The target is a bacterial Rieske 2Fe-2S domain-containing protein.

Target sequence: MGKSRENKRKPPREGRTITVGRAESVPVGRGATVKMKDGSEIALFNVGGQFHAIENFCPHKGYPIADSRLYGNIVECEHHGWRFDVRNGECYTKAGCSLERFDVAIEDGWIRITI

Starting nanobody, numbered sequentially along the chain: QVQLVESGGGLVQAGGSLKVSCAASGRTFSDLAMAWFRQAPGKEREFVSGIETDGDTYYADSVKGRFTISRDNTKNTVSLQMDSLKPEDTAVYYCAAQPPPYLSGYSSGGYDYWGQGTQVTVSS

Computed backbone of the complex, before any changes:
Amino acid sequence: MGKSRENKRKPPREGRTITVGRAESVPVGRGATVKMKDGSEIALFNVGGQFHAIENFCPHKGYPIADSRLYGNIVECEHHGWRFDVRNGECYTKAGCSLERFDVAIEDGWIRITI
Amino acid sequence: QVQLVESGGGLVQAGGSLKVSCAASGRTFSDLAMAWFRQAPGKEREFVSGIETDGDTYYADSVKGRFTISRDNTKNTVSLQMDSLKPEDTAVYYCAAQPPPYLSGYSSGGYDYWGQGTQVTVSS
């Protein structure tokens, strides 16, 4: 990472559901990046078969978190160790730095996210 | 909608090189993640290489180091340079496209648009 990622922050809220891929493409205990048309990103995590989605933008320096180490429901940014609960976006490292969460459903094996 | 037309296939000897290209039309090319798939007789279609809207590239293990994907947003083309070709690379090569949103770094699934294919044959 070396370039500004400000355009990756916060997908616009549209109130609609999008289909982003197959649930089997994200193994248990792993995350994946959802690329949006406007350049923003969503981090998607498979925790024990349950899918969670939050912004893919660590508020500290803007680094992606989708590929970071996942400990249960907690993702830890590799660069400065900021920790987030993937279920709700809560930041455990610094108050007031929580990430927006998005509803996720699995329908017929397809991942659907409400944005 | 998007129309995809492949070109550049042909017969080449093992160890040789070939470049296949895909021209896209029908919507803004820079909004499309592009990929190449291939299908040999009697086999399932398999992912070869992909290039995302931001230029990130991905390769199947069987082609890493030998194949190079590129895109030209000015010409609305995606290309696959295939070097050190092997008989096992013989297949019909298909261009595919998907608009956002999509899962990054991925092989098959979610590609909405496909070309007709171009035959690549690698002889001993």
């Amino acid at each position: 990472m070396g370039k500004s990622r400000e355009n990756k922050r916060k997908p616009p809220r549209e109130g609609r559901t999008i289909t982003v891929g197959r649930a089997e493409s994200v193994p248990v205990g792993r995350g994946a990046t959802v690329k949006m048309k406007d350049g923003s990103e969503i981090a998607l995590f498979n925790v024990g078969g349950q899918f969670h989605a939050i912004e893919n933008f660590c508020p500290h320096k803007g680094y992606p978190i989708a590929d970071s180490r996942l400990y249960g429901n907690i993702v830890e940014c590799e660069h400065h160790g900021w920790r987030f609960d993937v279920r709700n976006g809560e930041c455990y490292t610094k108050a007031g730095c929580s990430l927006e969460r998005f509803d996720v459903a699995i329908e017929d094996g397809w991942i659907r996210i409400t944005i | 909608q998007v129309q995809l037309v492949e070109s550049g296939g042909g017969l080449v000897q093992a160890g040789g090189s070939l470049k296949v290209s895909c021209a896209a039309s029908g919507r803004t090319f820079s909004d499309l993640a592009m990929a190449w798939f291939r299908q040999a007789p009697g086999k399932e279609r398999e992912f070869v290489s992909g290039i995302e809207t931001d230029g990130d590239t991905y390769y199947a293990d069987s082609v890493k180091g030998r194949f190079t994907i590129s895109r030209d947003n000015t010409k609305n083309t995606v290309s696959l340079q295939m070097d050190s070709l092997k008989p096992e690379d013989t297949a019909v090569y298909y261009c595919a496209a998907q608009p956002p949103p999509y899962l990054s770094g991925y092989s098959s699934g979610g590609y909405d648009y496909w070309g007709q294919g171009t035959q690549v044959t690698v002889s001993s």

All structures and changes in binding described here are computed estimates, presumed plausible but never measured.

The first design, Y102H+S104P+Y106H, alters the binder's CDR3. In the starting nanobody, Tyr102 lies against target Lys35 and Ser104 against target Thr33, each forming a backbone hydrogen bond with its partner, while Tyr106 rests on target Ser25. The modelled interaction gets much weaker, and no reliable pose emerges. Proline lacks a backbone NH and could disrupt the pairing with Thr33, although the three swaps cannot be separated.

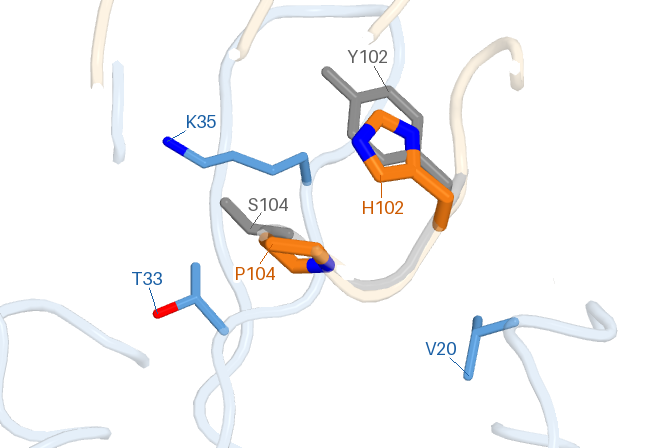
Y102H and S104P near target Val20, Thr33 and Lys35, with old side chains in gray, new ones in orange and target residues in blue. In every panel, a dashed line is a polar contact in that particular model; a bond that most other predictions lack is treated as absent in the text.

D54G removes a CDR2 side chain that forms a salt bridge with target Lys35. Predicted binding is essentially unchanged, and the starting nanobody remains the parent, the design on which further swaps are made. Gly54 has no lasting contact, so the bridge appears dispensable.

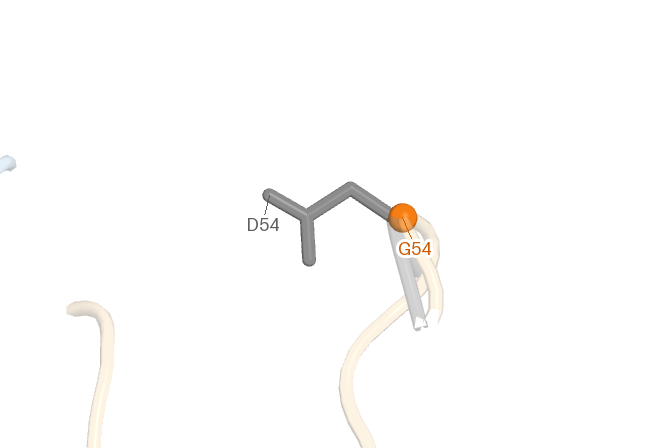
D54G, with the old binder overlaid on the new pose and no target residue near enough to draw.

P101S replaces a CDR3 proline that sits against target Ile18, Val20 and Met36. The result is a much weaker modelled interaction, with no dependable pose. A small polar serine probably suits this hydrophobic patch poorly and may also loosen the loop.

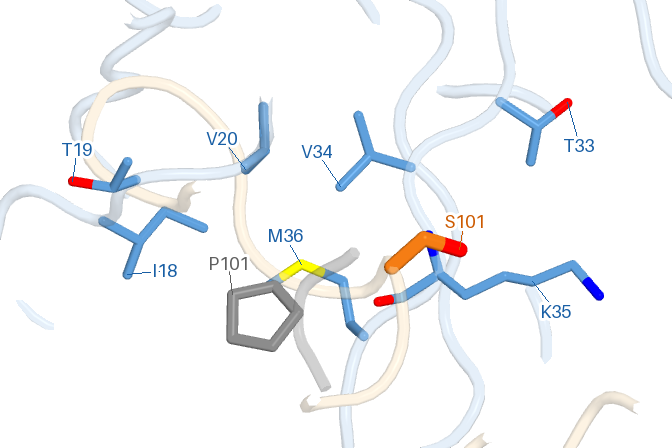
P101S overlaid on the parent's pose, near target Ile18, Val20 and Met36.

E52R+L103F changes CDR2 Glu52, salt-bridged to target Lys35, and CDR3 Leu103, which contacts target Val20 and Gly21 and pairs with the Val20 backbone. Predicted binding weakens sharply, and the binder cannot be placed with confidence. Charge repulsion from the arginine or crowding by the phenylalanine could be responsible.

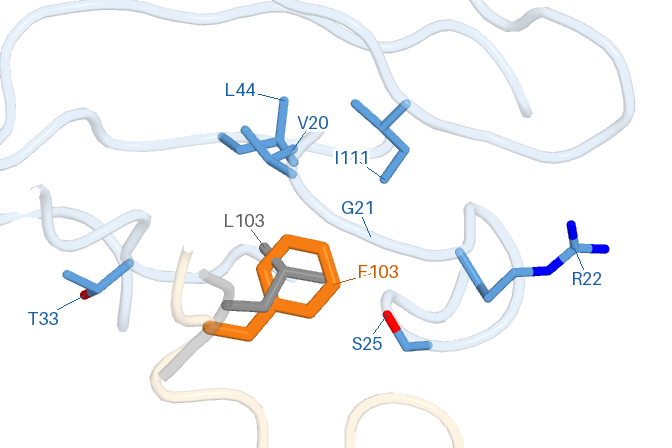
L103F near target Val20, Gly21 and Arg22.

Y102F+Y106H changes the binder's tyrosines on target Lys35 and Ser25, respectively. The modelled interaction gets weaker and the pose uncertain. Phenylalanine keeps the ring, so the lost hydroxyl at 102 may matter, but the histidine could equally be the cause.

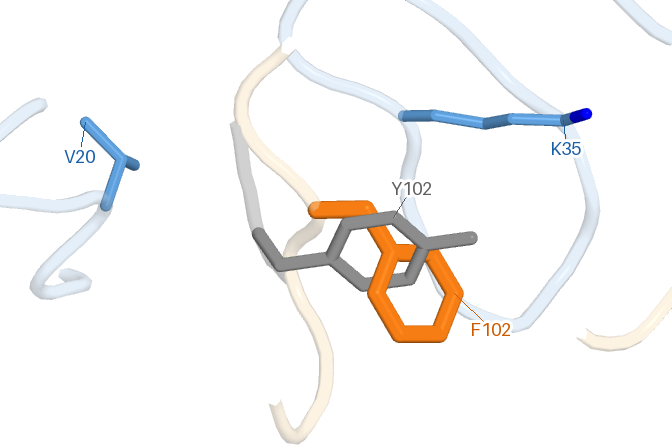
Y102F beside target Val20 and Lys35.

P100F enlarges a CDR3 residue that lies on target Met36 and Lys37. The modelled interaction gets stronger, and this design becomes the parent. Phe100 also reaches target Lys35, and its ring plausibly covers more of the methionine and the lysines' hydrocarbon stems. Binder Arg27 no longer sits near the like charge of target Lys37, while binder Ser104 loses its packing against target Thr33.

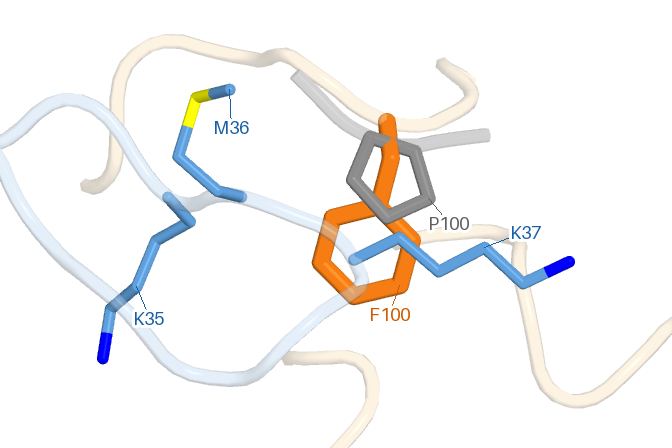
P100F against target Lys35, Met36 and Lys37.

D31G+P101D changes CDR1 Asp31, salt-bridged to target Lys37, and the binder's proline on the hydrophobic patch. A much weaker interaction is predicted, without a settled pose. Losing the bridge and placing a carboxylate against nonpolar side chains could both be costly.

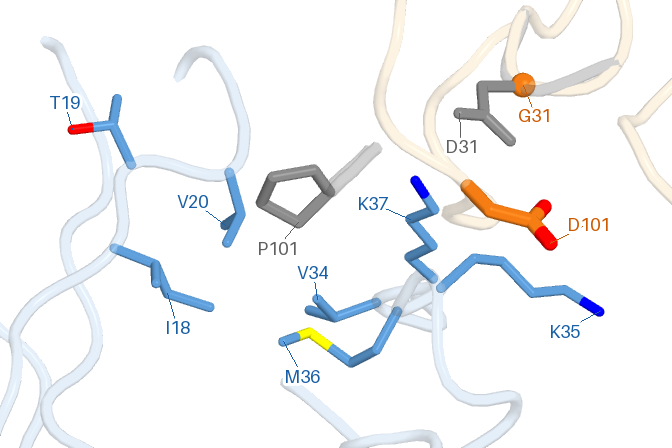
P101D and D31G overlaid on the parent's pose, near target Ile18, Val20, Met36 and Lys37.

F100P+S108A+G109A restores the proline in place of the ring on target Lys35, Met36 and Lys37. It also changes CDR3 Ser108, which grazes target Ser25, and Gly109, whose backbone hydrogen-bonds to that serine. The modelled interaction weakens. Pro100 misses Lys35, both alanines lose hold of Ser25, and Ala109 only brushes target Arg22. These losses apparently outweigh a new salt bridge from binder Asp54 to target Lys8.

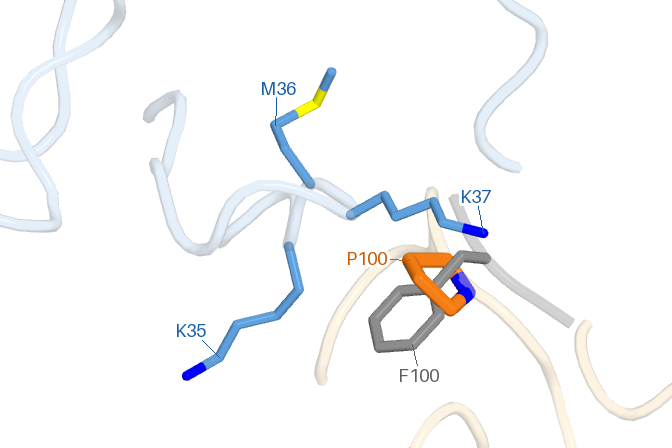
F100P beside target Lys35, Met36 and Lys37.

T53W puts a large ring at a CDR2 position with no consistent target contact. Predicted binding becomes much weaker, and no reliable pose is found. The contacts do not explain why, though this parent may not accommodate the bulk.

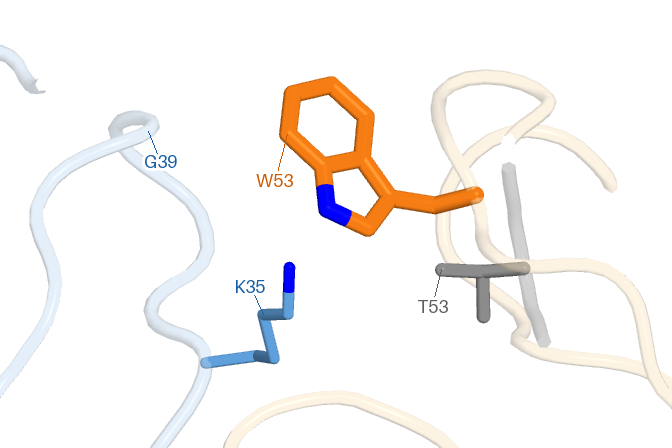
T53W near target Lys35 and Gly39.

D54V+F100Y replaces binder Asp54, now only grazing target Lys35, and adds a hydroxyl to the ring on target Lys35, Met36 and Lys37. This pair strengthens the modelled interaction and is carried forward. Val54 settles against target Asp38 and Gly39, while Tyr100 keeps Met36 and Lys37. In CDR2, Asp56 gains a salt bridge to target Lys8 and Tyr58 a hydrogen bond to target Lys35, although binder Pro101 leaves Met36. A neutral valine may let CDR2 approach the acidic Asp38, but neither swap is isolated.

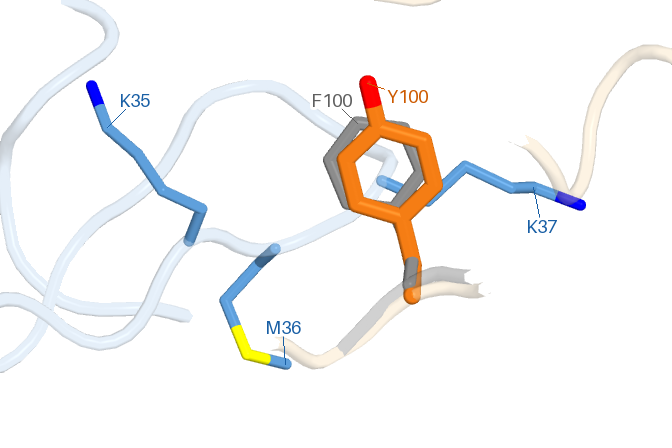
F100Y beside target Lys35, Met36 and Lys37.

Y102D replaces the binder's ring that lies along target Lys35 where the two backbones pair. The modelled interaction gets much weaker, leaving no trustworthy pose. Aspartate complements the lysine's charge, so the result suggests that the tyrosine's broad surface matters more.

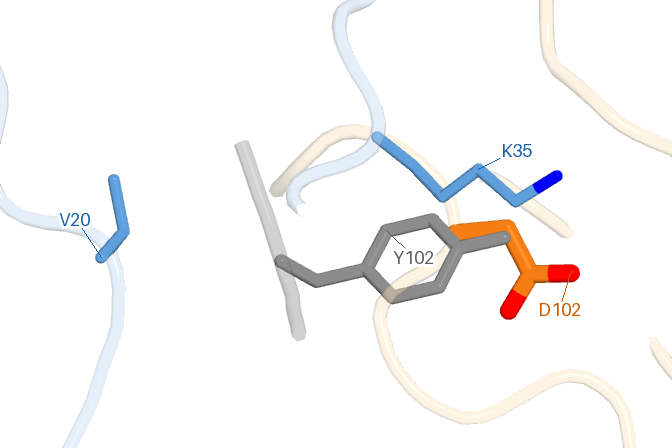
Y102D overlaid on the parent's pose, near target Val20 and Lys35.

Y100D puts an acid in place of the binder's ring on target Met36 and Lys37. Here too, predicted binding is much weaker and the pose unresolved. A short, charged side chain probably cannot replace the nonpolar contact, even beside a lysine.

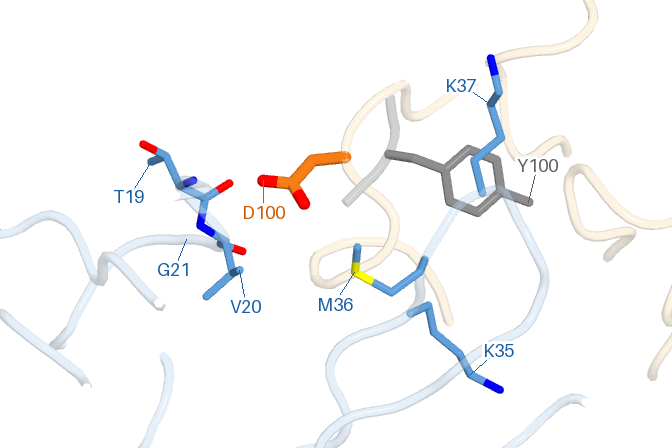
Y100D overlaid on the parent's pose, near target Lys35, Met36 and Lys37.

D31W+P101R+Y102R replaces the binder's salt bridge to target Lys37, its proline on target Ile18 and Val20, and its tyrosine on target Lys35. The modelled interaction weakens greatly, and no clear pose remains. Two added positive charges near the target's lysines are a plausible cause, as is the loss of the established contacts.

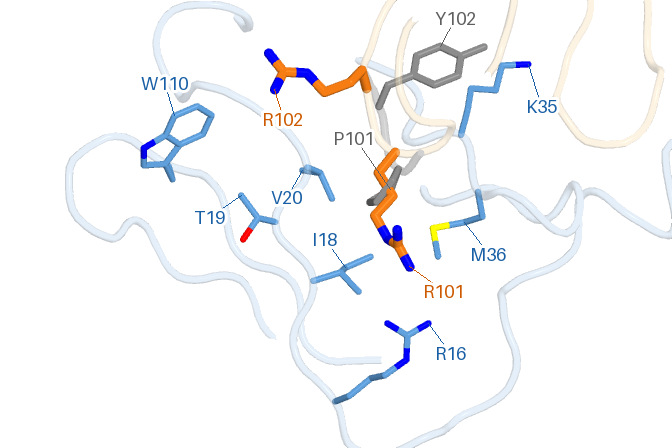
P101R and Y102R overlaid on the parent's pose, near target Arg16, Ile18, Val20 and Lys35.

Y100P returns the binder's contact with target Met36 and Lys37 to proline. The interaction is predicted to be much weaker. Pro100 still touches both residues and binder Pro101 regains Met36, but Val54 and Asp56 in CDR2 lose their contacts, and binder Arg27 again approaches Lys37. The ring therefore seems to help set the orientation of the whole nanobody.

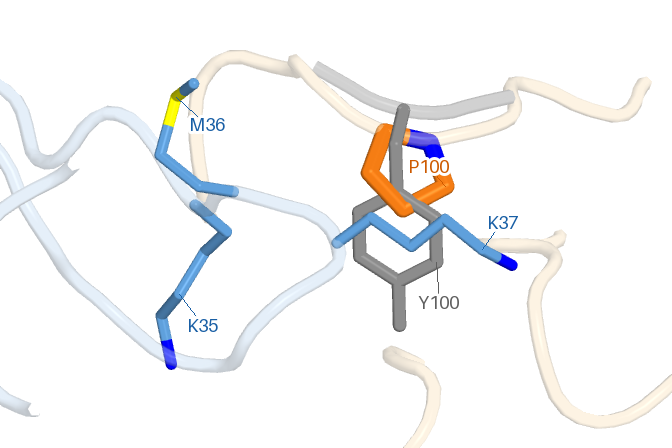
Y100P against target Lys35, Met36 and Lys37.

S30A+D31E changes CDR1 Ser30, which brushes target Lys37, and lengthens the acid that bridges to the same lysine. The modelled interaction gets weaker. Ala30 makes no stable contact, Glu31 keeps the bridge and adds packing, and binder Tyr100 reaches target Lys35. However, binder Val54 and Asp56 disengage, perhaps because the longer acid shifts the pose.

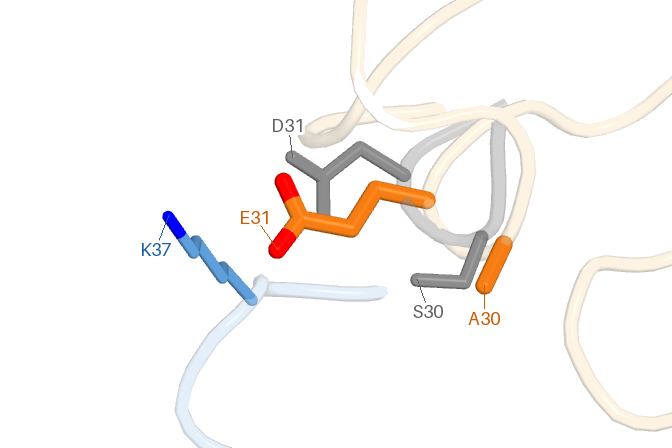
D31E and S30A near target Lys37, with the old binder overlaid on the new pose.

D31H+Y100L replaces the binder's acid at target Lys37 and its ring on target Met36 and Lys37. A large drop in predicted binding follows. His31 makes no lasting contact, and binder Val54 and Asp56 again lose theirs. Leu100 touches target Lys35, Met36 and Lys37, and binder Pro101 regains Met36, but this local packing apparently cannot compensate.

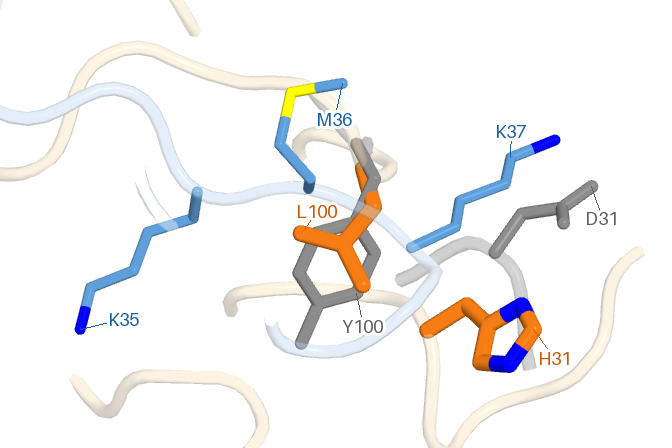
Y100L and D31H near target Lys35, Met36 and Lys37.

S30A+T53W+Q98R changes binder Ser30 and Thr53, both now in light contact with target Lys37, and CDR3 Gln98, which has no consistent contact. The modelled interaction gets stronger, making this the new parent. Trp53 lies against Lys37, Ala30 still only grazes it, and Arg98 stays clear of the target. T53W alone greatly weakened predicted binding in an earlier parent, so Val54 and Tyr100 may have positioned CDR2 to accept it. The accompanying swaps could also account for the gain.

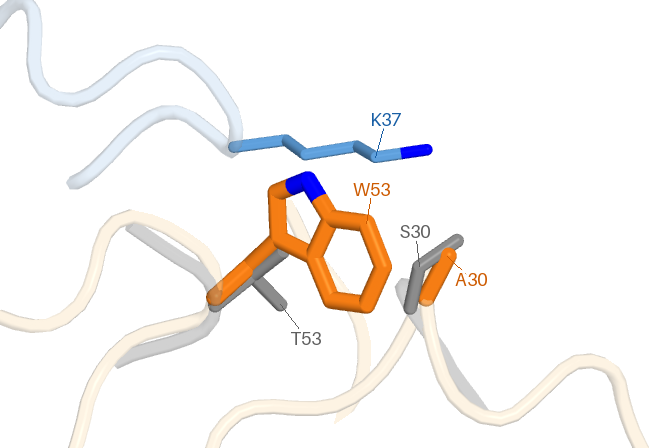
T53W and S30A beside target Lys37.

V54I+Y102H+L103Q alters the binder's contacts with target Asp38 and Gly39, with Lys35, and with Val20 and Gly21, respectively. Predicted binding is far weaker, and the pose is undetermined. The more polar CDR3 side chains may pack less well, though the larger isoleucine could also contribute.

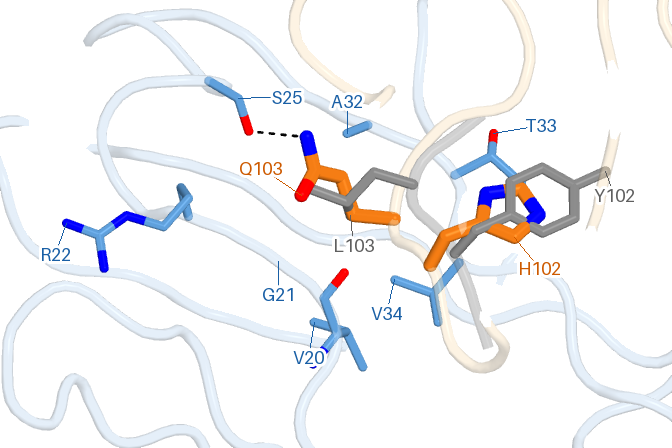
L103Q and Y102H near target Val20, Gly21 and Thr33.

Y58S+Y100E replaces binder Tyr58, hydrogen-bonded to target Lys35, and binder Tyr100 on target Met36 and Lys37. The modelled interaction gets much weaker, with no credible pose. Serine is probably too short to keep the bond, and glutamate may share aspartate's drawback at position 100.

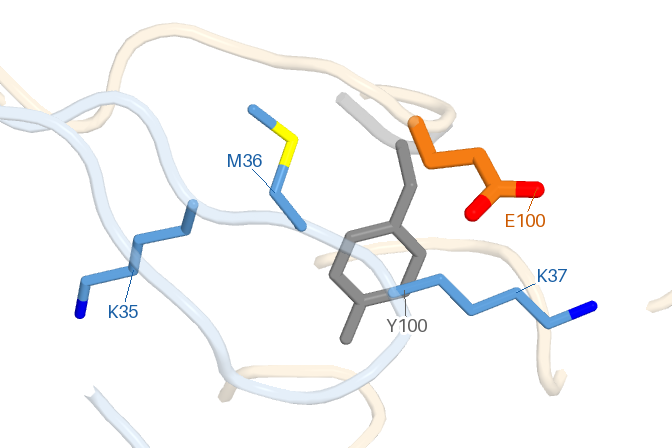
Y100E near target Lys35, Met36 and Lys37.

The best design overall carries S30A+T53W+D54V+Q98R+P100Y. Its modelled interaction is much stronger than that of the starting nanobody, and its interface is predicted with confidence.

Final sequence: QVQLVESGGGLVQAGGSLKVSCAASGRTFADLAMAWFRQAPGKEREFVSGIEWVGDTYYADSVKGRFTISRDNTKNTVSLQMDSLKPEDTAVYYCAARPYPYLSGYSSGGYDYWGQGTQVTVSS

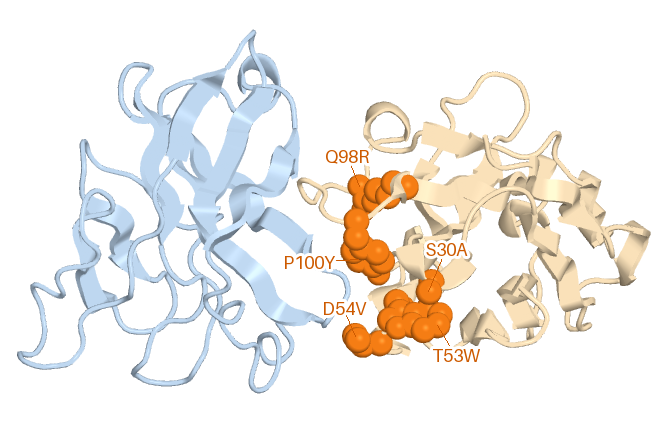
The final complex, with the target in pale blue, the binder in pale orange and side chains that differ from the start as orange spheres.

The predictions favor a CDR3 that pairs with the target backbone at Thr33 and Lys35 and covers the nonpolar surface alongside. This calls for an aromatic ring at binder position 100 over target Met36 and Lys37, Pro101 on target Ile18 and Val20, and Tyr102 along target Lys35. Binder Leu103, on target Val20 and Gly21, and Ser104, hydrogen-bonded to target Thr33, complete the segment, although neither is tested alone.

Around this core, the favored design meets target Lys37 with a short acid, Asp31, and a large ring, Trp53, whose value seems to depend on the surrounding swaps. Its neutral Val54 lies on target Asp38 and Gly39, Asp56 bridges to target Lys8, and Tyr58 hydrogen-bonds to target Lys35. The predictions argue against charged residues at binder positions 100 to 102, even acids that complement the target's lysines, and against swaps that add local packing while pulling CDR2 away.